A phenylalanine on a loop of the target, an NYN domain-containing protein from Syntrophoarchaeum, lay at the centre of the binding site. Leucines and a second phenylalanine extended this nonpolar surface, and charged side chains bordered it. The binder was a helical minibinder of 94 residues.

Target sequence, possibly a single domain of the protein: MSGERSMVVAPFEKIAIFIDGWNFAKQAMEYLRREVDFAKLLDFLSKDAFLLRAFYYIGEETEPEERSKIQPFLTWLRRNGYKVITKPIKTFINEDGEPVKKADFDVDIAIDMFDLADKVDRVILISGDGDFTKLIDRVGMKGVRTQVISYWGRGKGPTAPELIEAADEFTDLEEIIDKIARSG

Starting binder: MTLEEFARAARFVNRVARLAVWRYQEGDIDEAELERIEEAGFEVWKRARSPGALSPEGKREVIDELYRFARLWVALGADPDDPDVQLFRRLRAQ

A model of the two together, with the target as the first chain:
Amino acid sequence: MSGERSMVVAPFEKIAIFIDGWNFAKQAMEYLRREVDFAKLLDFLSKDAFLLRAFYYIGEETEPEERSKIQPFLTWLRRNGYKVITKPIKTFINEDGEPVKKADFDVDIAIDMFDLADKVDRVILISGDGDFTKLIDRVGMKGVRTQVISYWGRGKGPTAPELIEAADEFTDLEEIIDKIARSG
Amino acid sequence: MTLEEFARAARFVNRVARLAVWRYQEGDIDEAELERIEEAGFEVWKRARSPGALSPEGKREVIDELYRFARLWVALGADPDDPDVQLFRRLRAQ
Repeated sequence: MSGERSMVVAPFEKIAIFIDGWNFAKQAMEYLRREVDFAKLLDFLSKDAFLLRAFYYIGEETEPEERSKIQPFLTWLRRNGYKVITKPIKTFINEDGEPVKKADFDVDIAIDMFDLADKVDRVILISGDGDFTKLIDRVGMKGVRTQVISYWGRGKGPTAPELIEAADEFTDLEEIIDKIARSG
Repeated sequence: MTLEEFARAARFVNRVARLAVWRYQEGDIDEAELERIEEAGFEVWKRARSPGALSPEGKREVIDELYRFARLWVALGADPDDPDVQLFRRLRAQ
């Protein structure tokens, strides 16, 4: 009966959601020109599941004026069901000598996802970053169903093809954006 | 309880679980308390998702648990006038 577990969605499914904040915001705004309603997002993703955790990972600007601009949003997220994980955005000089700003959450997401893998039936990663391909592979090997949500756009989007291939389920953000976007 | 009220119950339990995560992040409850809330929440959620399987006694037990979650919502500092809280208080009182 080798296919019974992997092919049947449990009627009482527990889930955890892991959102790569800047990656997601960039996709929604730059490719789809929509703002996400983060309450609708949780409602949509958990309508048939018990939501154990929803993580939102985002880098914060270090300058006080810029940092203060995002705080109302982060406070709202915390009050509305998200566990918000932050770290300072740092400026690096790349190999071309150009300044680049980044906050890397690869390790943070991996640790949190592995900690929850034996407590949930499905993990949902919202990111298109190919650096998560091995993570998705390894979590899937634990018997947890893996889902990735990102903008594919029939190959026009930034989502790494290897990430799509690694996941048990892939959902193109374009197909759901109308159900999770702010009313306009 | 009607089928619509059971659907609201399932969503409300998810909302209480979200509130508990927030209070844990603030240090208002510890991890053990969060886990207890989540375990109890999942059990109530399952029963609310399968109302046709509940005896009259089972439905009463679900109403009792939803009332406890409504009290927990308020105890965790959320709005006591929330429509779901008011619903489950009314159902318990009947």

All structures and binding effects described here were computed, and none was measured.

In the starting model, binder helix 1 ran along the target segment from Ala49 to Leu51 and reached the stretch from Arg78 to Val84. Helix 2 covered target Phe12, Phe50 and Leu52, with salt bridges to Asp48 and Arg53. Each variant was built on the template, the best design up to that point, and compared with it.

The first variant, p.Phe42Leu in helix 2, ranked worse than the starting design. The binder's phenylalanine had rested against target Lys14 and Phe50. Leucine kept those neighbours and also reached Phe12, while binder Arg49 lost its contact with Phe12. A branched aliphatic side chain probably filled this space less well than a broad, flat ring. The template was unchanged.

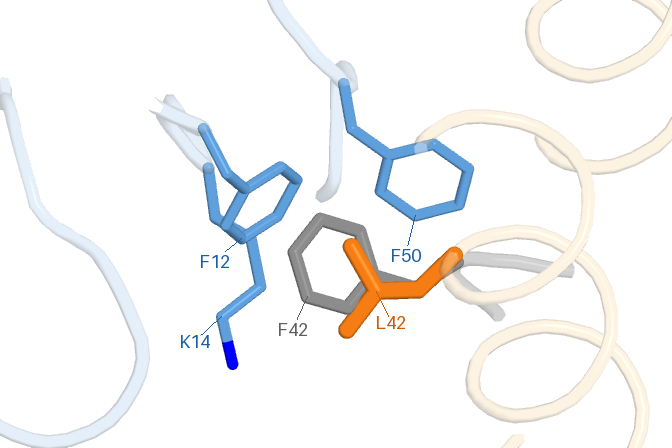
Close-up of p.Phe42Leu with target Phe12, Lys14 and Phe50, showing the old side chain in gray, the new one in orange and target residues in blue. The close-ups each come from a single predicted structure, whose polar contacts are dashed; the text goes by what most predictions agree on, which may be fewer bonds.

The pair p.Ala17Asn+p.Val85Phe was predicted to improve binding. In helix 1, binder Ala17 had only touched target Phe50. Asparagine preserved that contact and hydrogen-bonded to the backbone of Leu51 and Leu52, as a short amide can do where main-chain groups are exposed. Position 85, in helix 4, made no persistent target contact with either side chain, and binder Trp45 lost touch with target Asp48. The new hydrogen bonds were the likeliest source of the gain, though neither mutation was tested alone. Both entered the template.

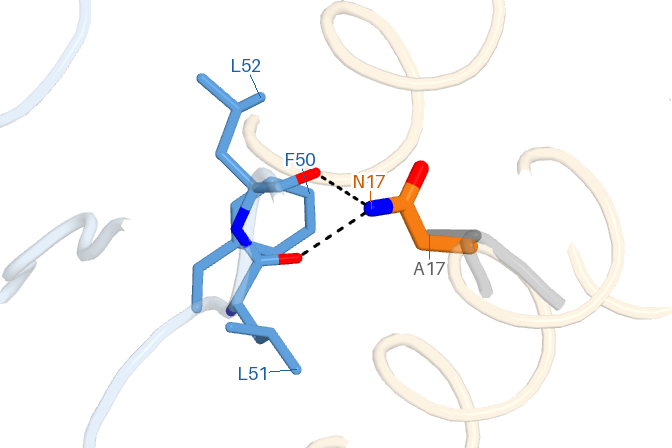
Close-up of p.Ala17Asn with target Phe50, Leu51 and Leu52.

With p.Val13Ile+p.Arg18Ala, both in helix 1, predicted affinity fell. Position 13 only grazed target Phe50 before and after. Binder Arg18, in the template, had stretched across target Leu42, Leu51 and Gly81 and formed a salt bridge with Asp43, whereas alanine retained only Gly81. Binder Asn14 also lost its backbone hydrogen bonds to Ala49 and Leu51, and Asn17 its bond to Leu51. New contacts from binder Arg11 to Asp43, Arg15 to the Arg79 backbone and Val21 to Lys83 did not compensate. Removing the long arginine may have let the helix shift, although the mutations were not separated. Neither was kept.

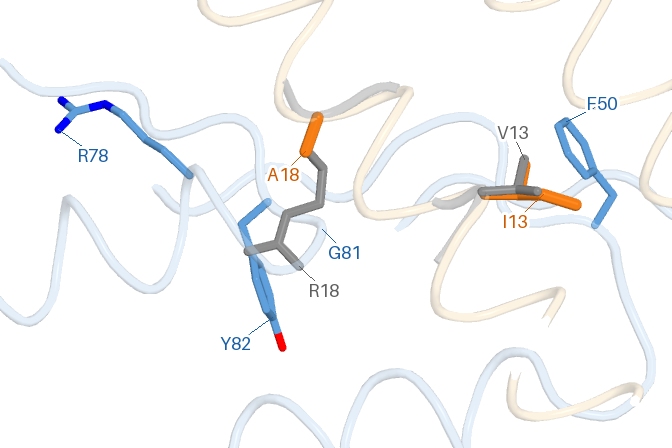
Close-up of p.Val13Ile+p.Arg18Ala with target Phe50, Arg78, Gly81 and Tyr82, the old binder laid onto the new pose.

The variant p.Tyr24Met+p.Phe42Val underperformed in silico and was set aside. Binder position 24, in helix 1, barely reached target Lys83 with either residue. Phe42 by now touched target Phe12 as well as Lys14 and Phe50; valine fell short of Phe12, and binder Arg49 lost it too. This agreed with the earlier suggestion that position 42 needed a large ring, though a cost from the methionine could not be excluded.

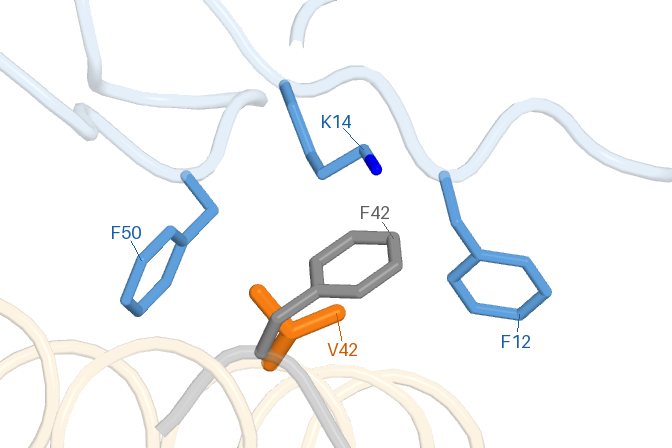
Close-up of p.Phe42Val with target Phe12, Lys14 and Phe50.

The combination p.Arg11Lys+p.Ser50Tyr was predicted to weaken binding. Neither arginine nor lysine at position 11 of helix 1 engaged the target consistently. In the loop after helix 2, binder Ser50 had lain against target Phe12. Tyrosine added a contact with Pro11, but binder Arg49 again came away from Phe12. The bulkier residue may have crowded its neighbour, though the contacts did not settle the cause. The template stayed as it was.

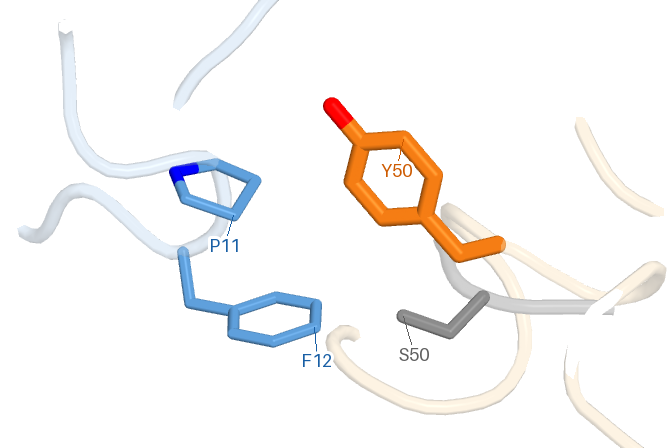
Close-up of p.Ser50Tyr with target Pro11 and Phe12.

On its own, p.Trp22Tyr in helix 1 ranked about level with the template. Both rings lay against target Arg78 and Arg79. Aromatic faces suit the long stems and flat charged ends of arginines, and the smaller ring apparently served as well as the larger. The mutation was not taken up.

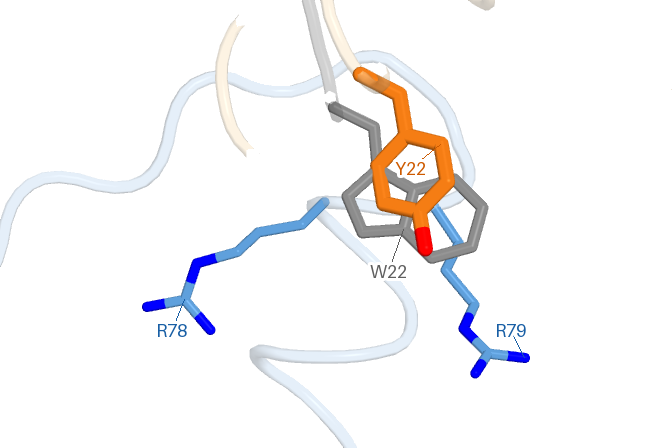
Close-up of p.Trp22Tyr with target Arg78 and Arg79.

Predicted affinity was essentially unchanged by p.Arg49Lys in helix 2. Lysine maintained the salt bridge to target Asp48 but gave up the arginine's close packing with Phe12 and Asp48. The positive charge therefore seemed to be the important feature. It also suggested that losing the contact between Arg49 and Phe12 was not enough to explain the earlier declines. Arginine remained in the template.

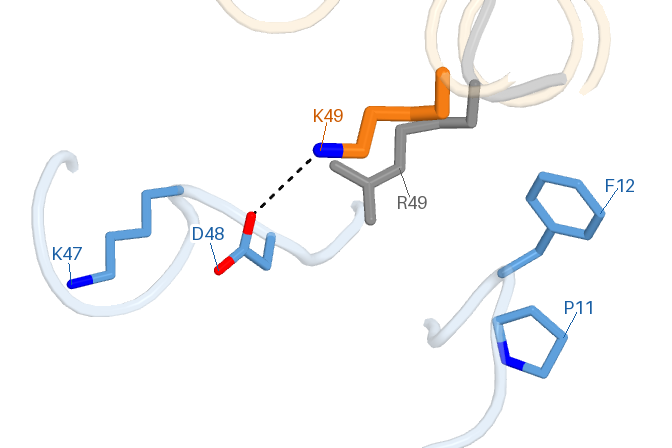
Close-up of p.Arg49Lys with target Pro11, Phe12, Lys47 and Asp48.

The mutation p.Glu38Ser, also in helix 2, outperformed the template in silico. Binder Glu38 had leaned on target Leu52 and formed a salt bridge with Arg53. Serine replaced these interactions with a hydrogen bond to Arg53. At the same time, binder Leu34 came into contact with Arg53, and Trp45 regained Asp48. A small polar residue may have let the helix settle closer, and an exposed salt bridge often yields little once the cost of shedding water is paid. Ser38 was carried forward.

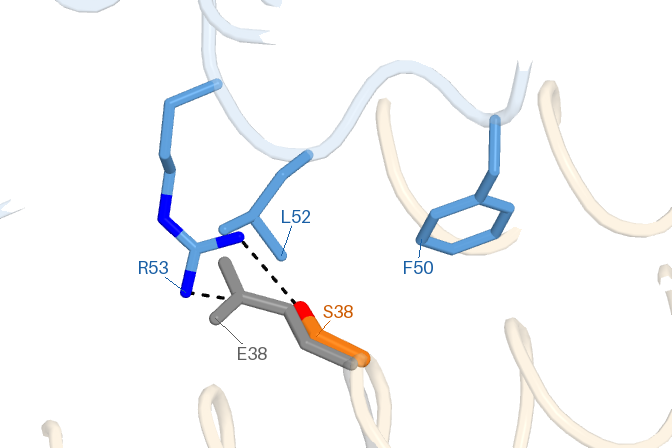
Close-up of p.Glu38Ser with target Phe50, Leu52 and Arg53.

For p.Val21Asp in helix 1, predicted affinity fell steeply. Binder Val21 had provided a nonpolar surface for target Arg53. Aspartate formed a salt bridge with that arginine, but binder Leu34 and Ser38 both lost their hold on it, and Trp45 lost Asp48. The carboxylate probably drew Arg53 out of a favorable arrangement while placing a charge in a partly covered spot. Aspartate is also a poor helix former. Valine was retained.

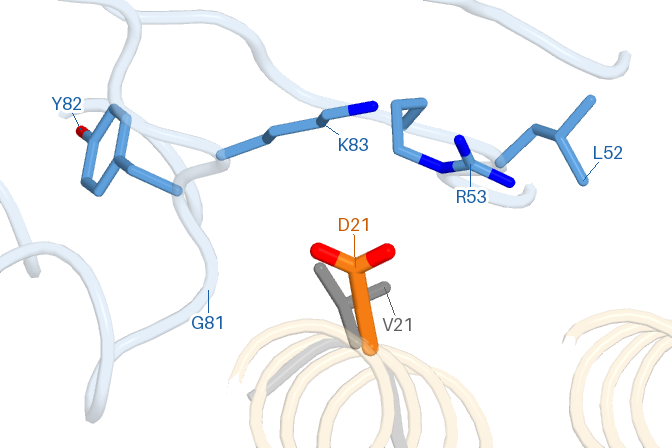
Close-up of p.Val21Asp with target Leu52, Arg53, Gly81, Tyr82 and Lys83.

Further along helix 1, p.Gln25Glu made no appreciable difference to predicted binding. Binder Gln25 had touched target Arg78 and Lys83 and hydrogen-bonded to the backbone of Tyr82 and Val84. Glutamate, which lacks the amide's hydrogen donor, kept only the contact with Lys83. General attraction to this positively charged patch may have offset the losses, but the contacts alone did not explain the tie. The template kept glutamine.

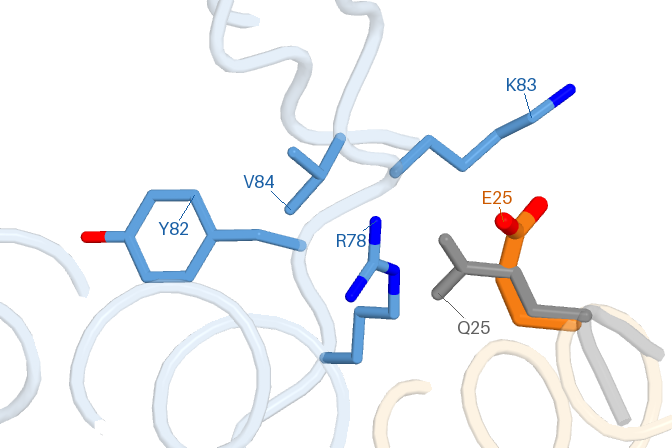
Close-up of p.Gln25Glu with target Arg78, Tyr82, Lys83 and Val84.

The variant p.Arg36Ala+p.Pro83Ala ranked about the same as the template and was not adopted. Binder positions 36, in helix 2, and 83, in helix 4, had no lasting contact with the target before or after, which fitted the neutral result.

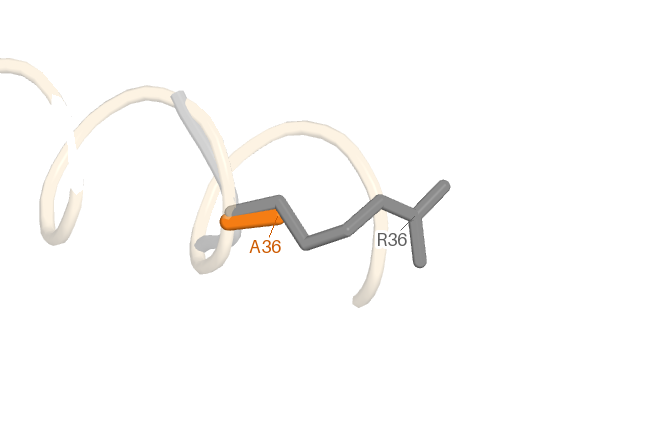
Close-up of p.Arg36Ala, with no target residue near enough to be drawn.

Together, p.Ser38Ile+p.Gly41Phe in helix 2 were predicted to impair binding. Isoleucine traded the serine's hydrogen bond to target Arg53 for nonpolar contact with Phe50 and Leu52. Phenylalanine pressed against Phe50, which binder Gly41 had only brushed. Meanwhile, in helix 1, Asn14 and Asn17 no longer packed against Phe50, and Arg18 lost Leu51. The added bulk on one helix seemed to displace the other, though the share of each mutation was unknown. Both were dropped.

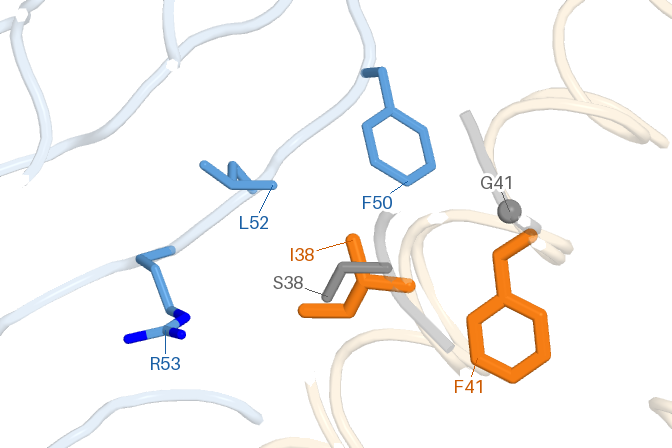
Close-up of p.Ser38Ile+p.Gly41Phe with target Phe50, Leu52 and Arg53.

The variant p.Gly41Ser+p.Phe42Leu ranked worse, leaving the template in place. Serine made fuller contact with target Phe50 than glycine had. Leucine kept Lys14 and Phe50 but missed Phe12, and binder Trp45 lost Asp48. Since the leucine had already ranked worse alone, it could have accounted for the decline, and the effect of serine remained unresolved.

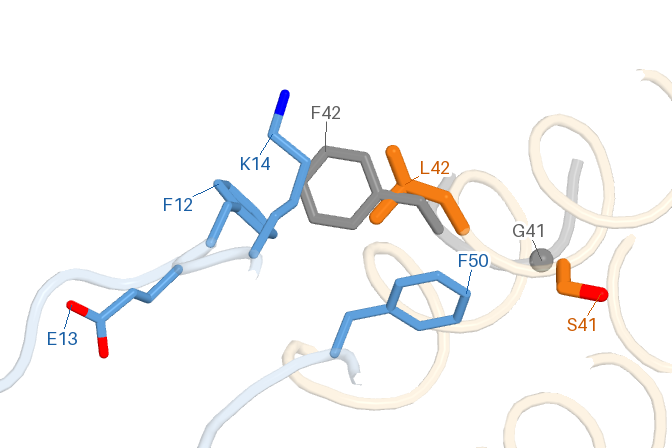
Close-up of p.Gly41Ser+p.Phe42Leu with target Phe12, Glu13, Lys14 and Phe50.

Predicted affinity also fell with p.Leu34Lys+p.Phe42His, both in helix 2. Lysine put a positive charge beside target Arg53, where binder Leu34 had offered a nonpolar surface, and the hydrogen bond from Ser38 to Arg53 disappeared. Histidine still touched Lys14 and Phe50 but exchanged packing against Phe12 for a hydrogen bond to its backbone. Binder Gln25 lost Arg78 and its bond to Val84. Charge repulsion and a smaller, more polar ring were both plausible causes, and neither mutation was kept.

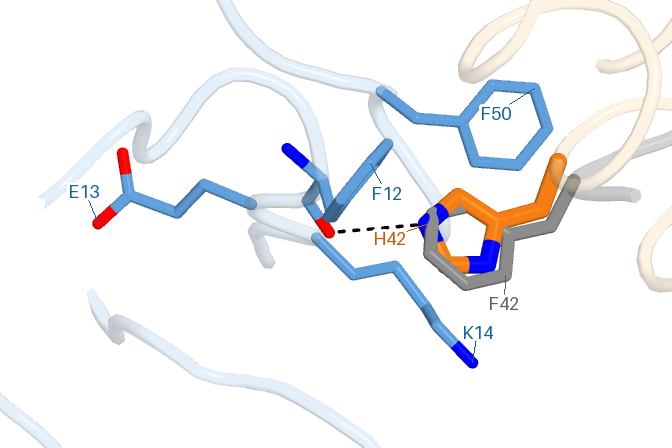
Close-up of p.Phe42His with target Phe12, Glu13, Lys14 and Phe50.

The pair p.Trp22Tyr+p.Arg47Met was predicted to strengthen binding. Tyrosine again lay against target Arg78 and Arg79, as tryptophan had, and position 47 in helix 2 had no stable target contact with either residue. The one new contact was between binder Val13 and target Phe50. Tyrosine alone had been neutral on an earlier template, so the gain might have come from the methionine or from the combination, and the contacts gave no clear reason. Both mutations were carried forward.

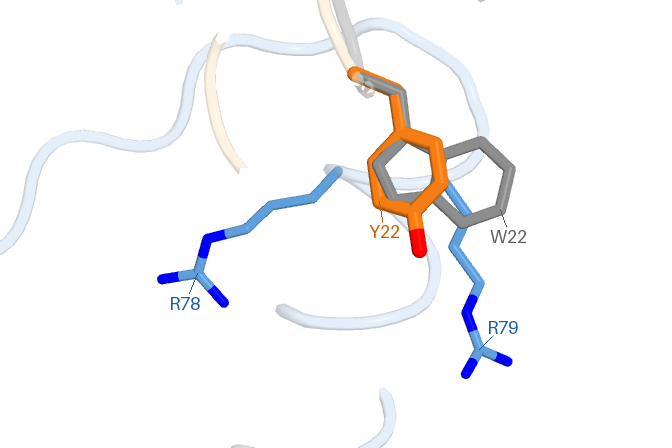
Close-up of p.Trp22Tyr with target Arg78 and Arg79.

That variant was the best overall. It carried p.Ala17Asn+p.Trp22Tyr+p.Glu38Ser+p.Arg47Met+p.Val85Phe, ranked far better than the starting design and had a confidently predicted interface.

Final binder: MTLEEFARAARFVNRVNRLAVYRYQEGDIDEAELERISEAGFEVWKMARSPGALSPEGKREVIDELYRFARLWVALGADPDDPDFQLFRRLRAQ

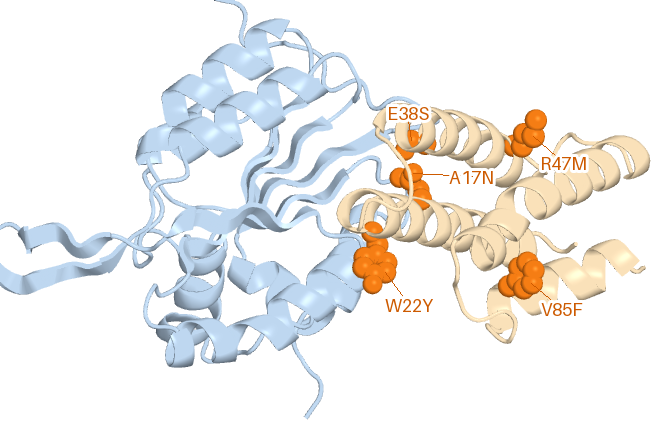
The whole final complex, with the target in pale blue, the binder in pale orange and the side chains that differ from the start as orange spheres.

For this target, the predictions favored a binder that enclosed Phe50 between two helices. On helix 1, amides at positions 14 and 17 bonded to the target backbone at Ala49, Leu51 and Leu52, and a long arginine at 18 spanned Leu51 and reached Asp43. Either tyrosine or tryptophan at 22 suited target Arg78 and Arg79, while position 25 accepted glutamine or glutamate. On helix 2, Phe42 and the untested Trp45 covered target Phe12 and Phe50, and arginine or lysine at 49 paired with Asp48. Target Arg53 was best served by nonpolar residues at binder positions 21 and 34 and a small hydrogen-bonding residue at 38.

The predictions argued most strongly against aspartate at 21, and consistently against replacing Phe42 with smaller or more polar residues. On the evidence of paired mutations, they also disfavored shortening Arg18, placing a positive charge at 34, and adding bulk at 38 and 41 or at 50. An extra salt bridge or nonpolar contact tended not to pay in these models when neighbouring interactions were lost along with it.